Side-chain choices in a minibinder against a DinB family protein

A tryptophan on a helix, flanked by glutamates and an arginine, marks the binding site on this target, a DinB family protein from Micrococcales. The binder is a helical miniprotein of 63 residues. All structures and binding effects described here are computed predictions, not measurements.

Target sequence: MGRVEGSWRQATDRASALPDGAVDVSVEGEWCFSQTLRHLVFATGAWLSRGIQGAEEPFHPLGQPRAGWEDDGVDLAFFASTPPPYEEMPAVRSERLAQVREFLASVDDAGLDEERRHPWSPEYPETVRSCFHVILEEEWEHLRYALRDLDALDDAAAQGR

Starting binder sequence: RRTFKDLKEYMRELLPPKLVEDFYDFLADNFTPSEIAFMDDDDSDEIMEAAFELLDEFVEENR

The tryptophan is the target's W140. Residues numbered above 63 always belong to the target, and lower numbers belong to the binder unless marked as the target's. Each mutant is made from and compared with the current lead, initially the starting design.

1. What happens with F4->I in helix 1 and L27->F in helix 2? Predicted affinity is far lower. In the lead, F4 rests against the target's W140, E141 and R144, while L27 only grazes W140. The mutant cannot be placed reliably, so its contacts are unknown. A branched isoleucine may cover that surface poorly, or the new ring may crowd W140.

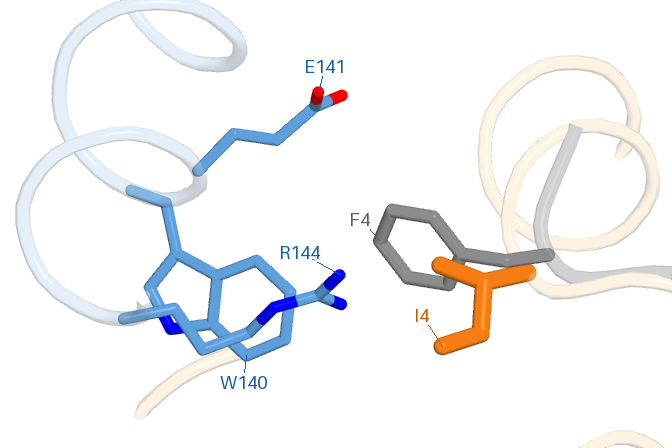
F4->I is overlaid on the earlier pose near target W140, E141 and R144, with the old side chain gray, the new one orange and target residues blue. Here and below, any dashes link polar atoms that lie close in one sampled model; the text follows the consensus of the predictions, so the two can differ.

2. How do V20->S and D29->N, both in helix 2, affect binding? The mutant is predicted to bind much more weakly. V20 normally touches target L136, and D29 forms a salt bridge with target R3. No dependable model of the new complex emerges, but serine gives up nonpolar surface and asparagine gives up the charge, so either could be responsible.

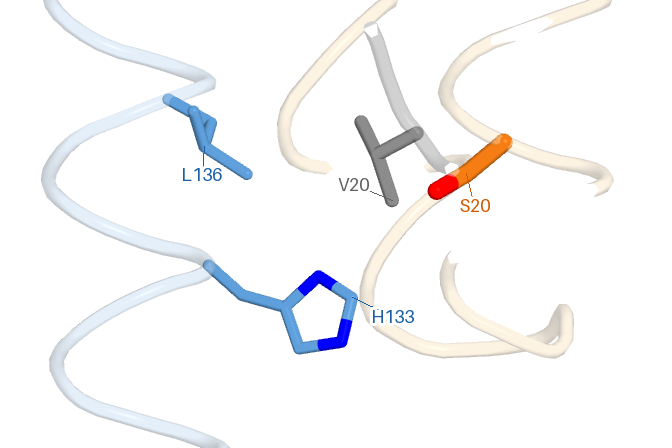
V20->S is overlaid on the earlier pose beside target H133 and L136.

3. What follows from K8->N in helix 1 and L15->K in the next loop? Predicted affinity decreases. K8 lies against target E137 and E141, pairing with the charge of E141, whereas L15 hardly reaches H133. The mutant's placement is uncertain. A short, neutral asparagine would forfeit the salt bridge, though the added lysine may also contribute.

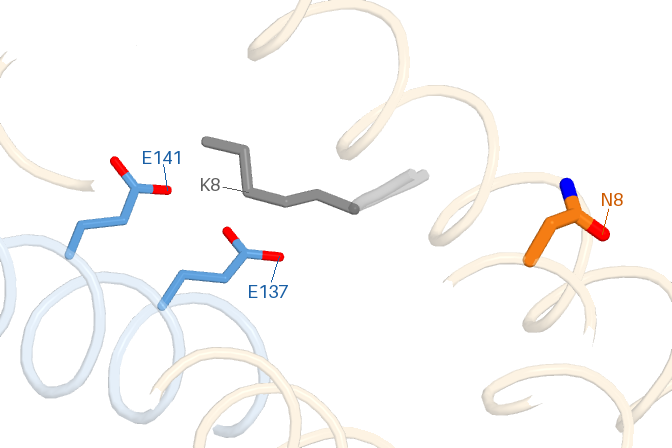
K8->N is overlaid on the earlier pose beside target E137 and E141.

4. How does the binder respond to Y24->S and L27->A in helix 2? It is expected to be a far weaker binder. Y24 leans on target W140, with L27 at the fringe of that contact. Shrinking both probably leaves the tryptophan poorly covered, although there is no trustworthy pose to confirm this.

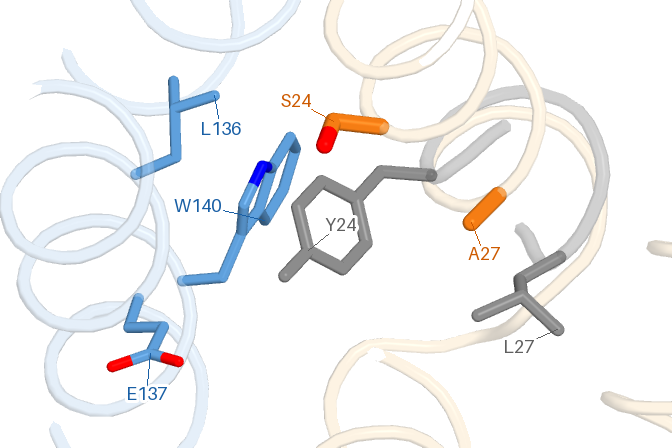
Y24->S and L27->A are shown with target L136, E137 and W140.

5. What do P17->V and A28->L do in helix 2? Predicted affinity increases, and this mutant becomes the current lead. V17 keeps the proline's target partners, L112, R129, F132 and H133. L28 reaches W140, where alanine had no lasting contact. Elsewhere, K18 gains a hydrogen bond to the L104 backbone and P33 meets L147. Extra cover for the tryptophan is a plausible benefit, but neither substitution is tested alone.

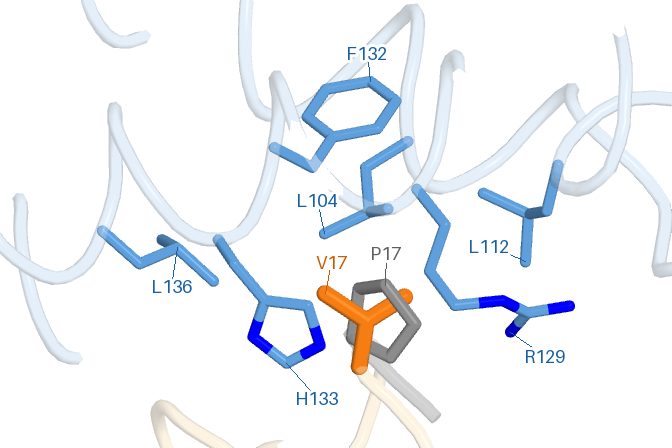
P17->V is shown among target L112, R129, F132 and H133.

6. What is the effect of E21->L with L28->A, which restores the alanine in helix 2? The mutant is predicted to bind more tightly and takes over as lead. E21 touched the target's M1, R3 and V4 and hydrogen-bonded to the backbone of that valine. L21 instead sits against target V4, R101 and L136, a largely nonpolar setting that should suit leucine. A28 only brushes target S7 and W140. K18 gains a hydrogen bond to the A105 backbone, while I36 and D40 lose theirs to R144 and Y145. The new packing may outweigh these losses.

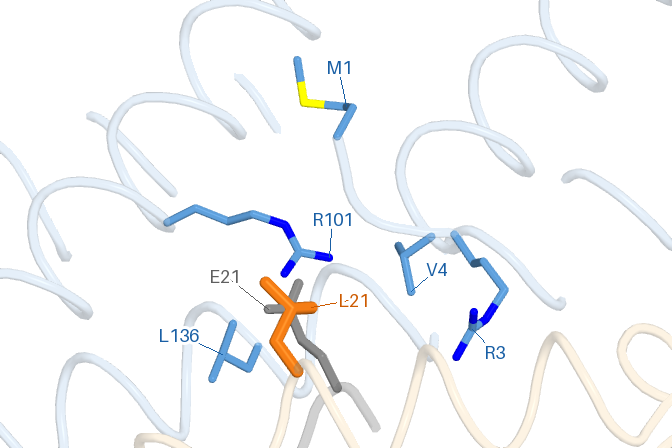
E21->L is shown with target M1, R3, V4, R101 and L136.

7. Where does A28->L lead when paired with F38->A in helix 3? Predicted affinity is higher, and both substitutions are carried forward. L28 now spans the target's R3, V4 and W140, while A38 gives up the phenylalanine's contact with R148. Y24 adds contact with target V4 and a hydrogen bond to the L136 backbone, and S34 bonds to D151. L21 loses target V4, and D41 loses its salt bridge to R148. Leucine may help by filling the space between the target's N-terminus and W140, though its share is not isolated.

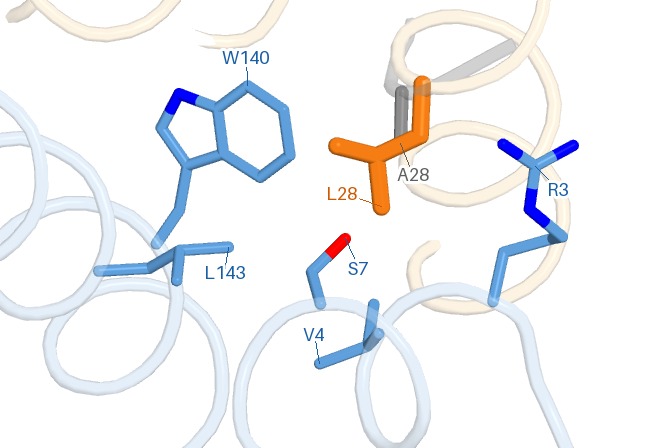
A28->L is shown with target R3, V4, S7, W140 and L143.

8. How do the neighbouring substitutions L27->I and L28->F fare? Predicted affinity decreases sharply. I27 still touches target W140. F28 keeps target R3 and W140 but exchanges target V4 for target S7 and L143. D25 loses its hydrogen bond to the backbone of target V4, and I36 leaves L147, although F4 and D40 gain contacts. The bulkier ring may displace helix 2, or the β-branched isoleucine may suit that helix less well.

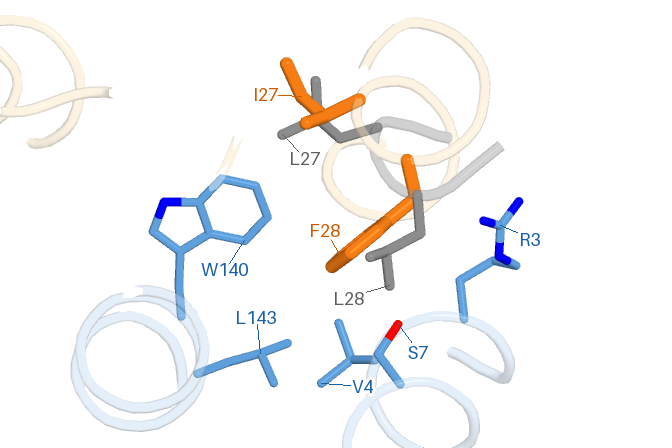
L28->F and L27->I are shown with target R3, V4, S7, W140 and L143.

9. What comes of F4->M and K8->F in helix 1? This is expected to be a much stronger binder, and it becomes the current lead. M4 retains target W140 and E141 and extends to R144. F8 loses the salt bridge to E141, but stays against E137 and E141 and adds W140. Enclosing the tryptophan with a flexible chain and a ring seems worth more than the charge pair, though the credit belongs to the two substitutions jointly.

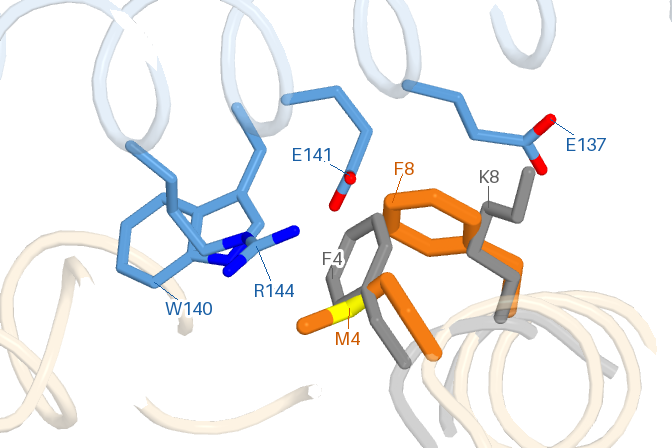
F4->M and K8->F are shown with target E137, W140, E141 and R144.

10. What results from F8->H together with L55->F in helix 4? Predicted affinity is about the same, so the lead stays. H8 keeps target E137 and E141 but not W140, and position 55 makes no lasting target contact in either form. M4 and Y24 lose some packing, while the I36 backbone gains a hydrogen bond to R144. Direct contact between position 8 and the tryptophan thus appears dispensable.

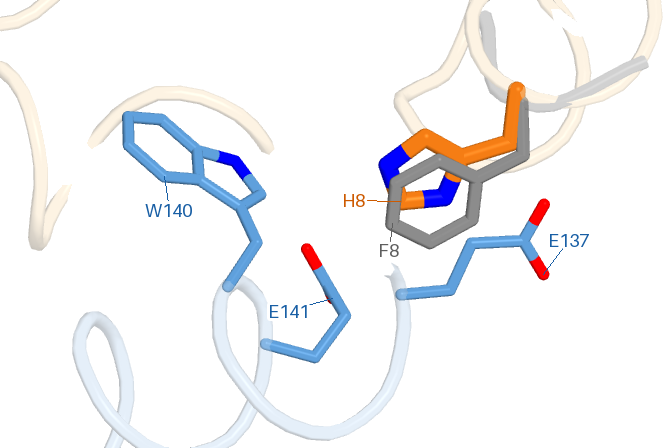
F8->H is shown with target E137, W140 and E141.

11. And if F8->H comes with P33->D in helix 3? The pair is predicted to be harmless, but brings no gain and is not kept. H8 again lies on the two target glutamates, and D33 touches L147 as proline did. Y24 loses its hydrogen bond to L136, while the L28 backbone gains one to target R3. Histidine's flat ring may be an adequate stand-in for phenylalanine.

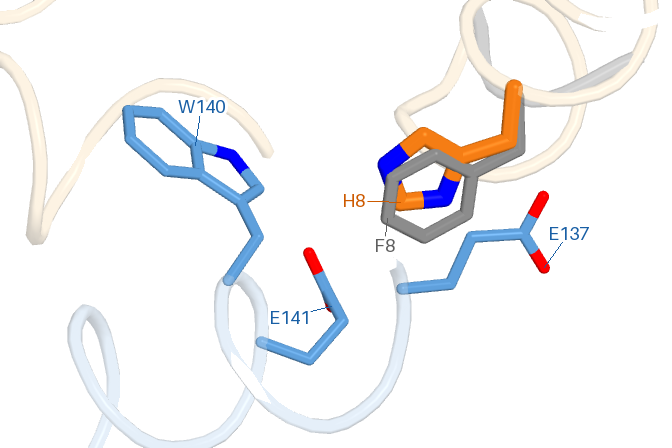
F8->H is drawn beside target E137, W140 and E141.

12. What happens when D25->A and D29->L replace two acids in helix 2? Predicted affinity is essentially unchanged, and the lead stands. Both new residues touch target R3, but the salt bridge from position 29 disappears, as do the hydrogen bonds from position 25 to the backbone of target R3 and V4. Those polar bonds may gain little over bonds to water, or nonpolar contact may compensate.

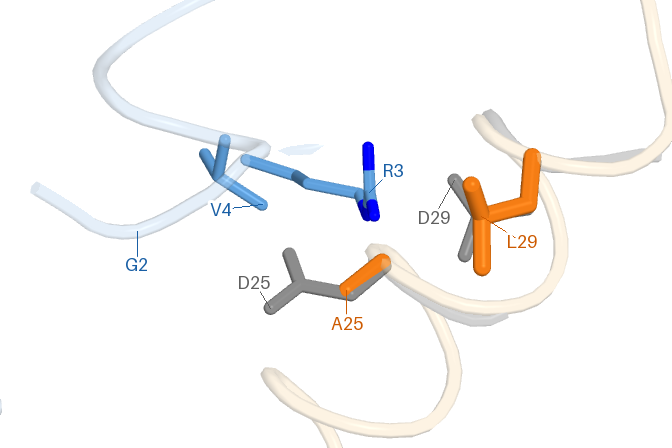
D25->A and D29->L are shown with target G2, R3 and V4.

13. How does F8->Q perform alongside S34->E in helix 3? The combination is predicted to be harmful. Q8 touches only target E137, and E34 loses the serine's hydrogen bond to D151 without finding another partner. M4 and Y24 also lose contacts. Position 8 may prefer a ring, or glutamate may be repelled by D151; this mutant cannot separate the two.

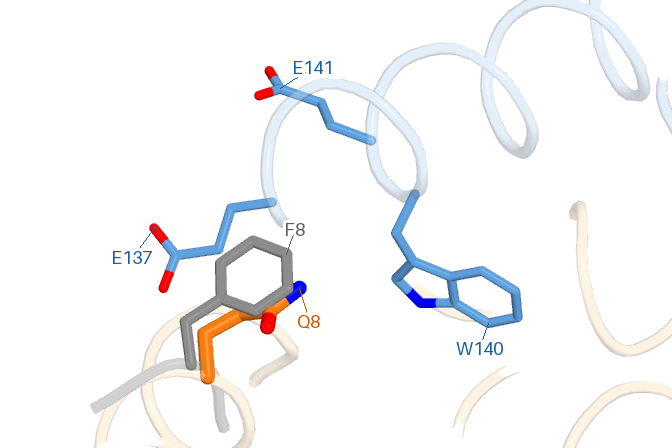
F8->Q is shown with target E137, W140 and E141.

14. What does L14->K in helix 1 do in combination with P33->D? Predicted affinity holds roughly level, and neither substitution is adopted. Position 14 has no steady target partner before or after, and D33 preserves the contact with L147. The result fits an interface that is left largely as it was.

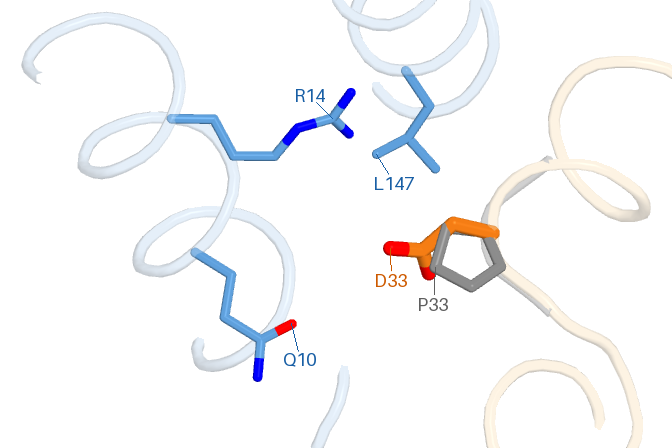
P33->D is shown with target Q10, R14 and L147.

15. What about P33->D with A51->V in helix 4? The mutant is expected to bind about as well as the lead, which remains in place. D33 again meets target L147, and position 51 stays out of the interface. L28 picks up L143, with no evident benefit.

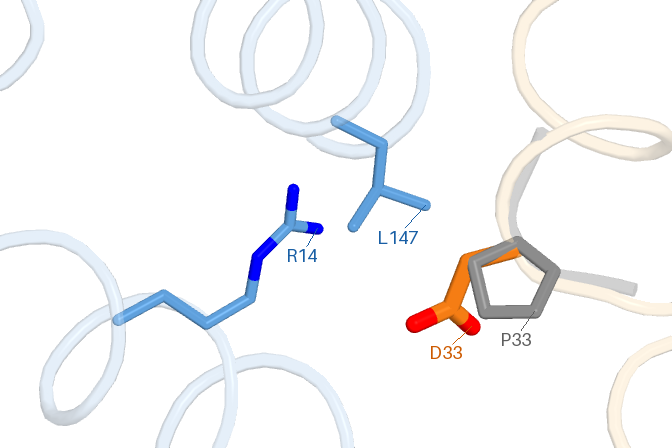
P33->D is shown beside target R14 and L147.

16. How do V17->D and D25->Q in helix 2 change the picture? Predicted affinity is much lower. D17 forms a salt bridge with target R129 and a hydrogen bond with H133, yet loses the valine's packing against F132 and H133. Q25 keeps the bond to the backbone of target R3 but not target V4, and L28 and D29 lose packing in that region. Because position 25 accepts alanine in mutant 12, the likelier cause is the cost of putting a charge in the partly nonpolar pocket around position 17.

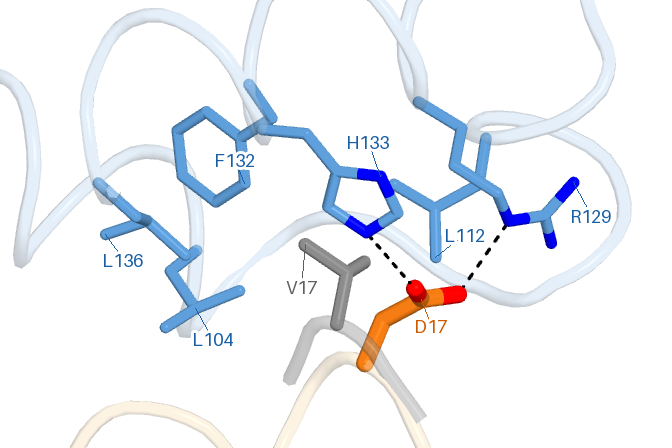
V17->D is shown among target L112, R129, F132 and H133.

17. What is the outcome of L21->F in helix 2 with P33->D? Predicted affinity barely moves, and the lead is retained. F21 keeps target R101 and L136 and adds L97, V100 and L104. D33 stays on L147, while D25 loses target G2. The pocket apparently has room for a ring, but the contacts do not explain why filling it brings no gain.

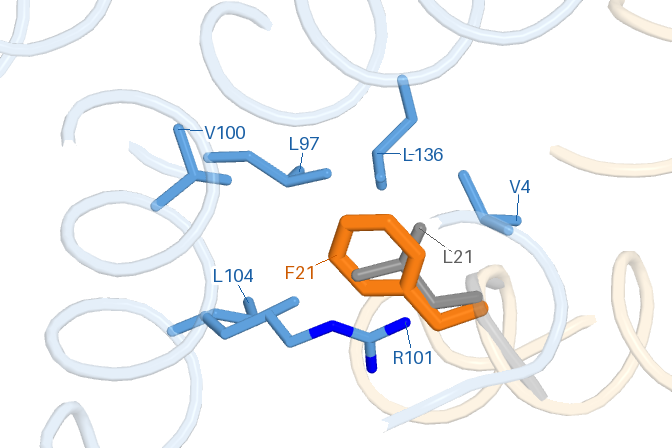
L21->F is shown with target L97, V100, R101, L104 and L136.

The best design overall is mutant 9, which differs from the start by F4->M, K8->F, P17->V, E21->L, A28->L and F38->A. Its predicted affinity is far higher than that of the starting design, and its interface is modelled with confidence.

Final binder sequence: RRTMKDLFEYMRELLPVKLVLDFYDFLLDNFTPSEIAAMDDDDSDEIMEAAFELLDEFVEENR

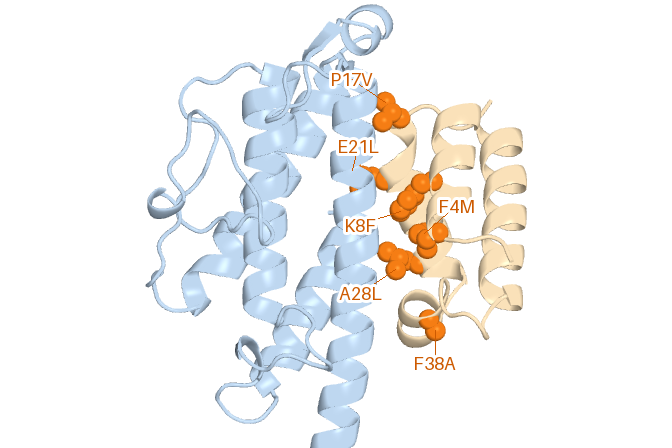
The final complex is shown with the target pale blue, the binder pale orange and the side chains that differ from the start as orange spheres.

The predictions favor a binder that surrounds target W140 with nonpolar and aromatic side chains, here M4, F8, Y24, L27 and L28, supported by I36 and M39. Methionine at position 4 works well with a ring at position 8, either phenylalanine or histidine. Along helix 2, they favor small nonpolar residues at 17 and 20, facing target F132 and L136, and leucine or phenylalanine at 21. Polar links line the edges, from R12 to target E137, K18 to the target backbone and S34 to target D151. The acids at 25 and 29 can be replaced together by nonpolar residues, and position 33 accepts aspartate.

Since the substitutions come in pairs, the warnings are inferences. The predictions argue against a charge at 17, serine at 20, shrinking 24 and 27 together, and neutral amides at 8. They also disfavor an acid facing target D151, isoleucine at 4 with phenylalanine at 27, and isoleucine at 27 with phenylalanine at 28.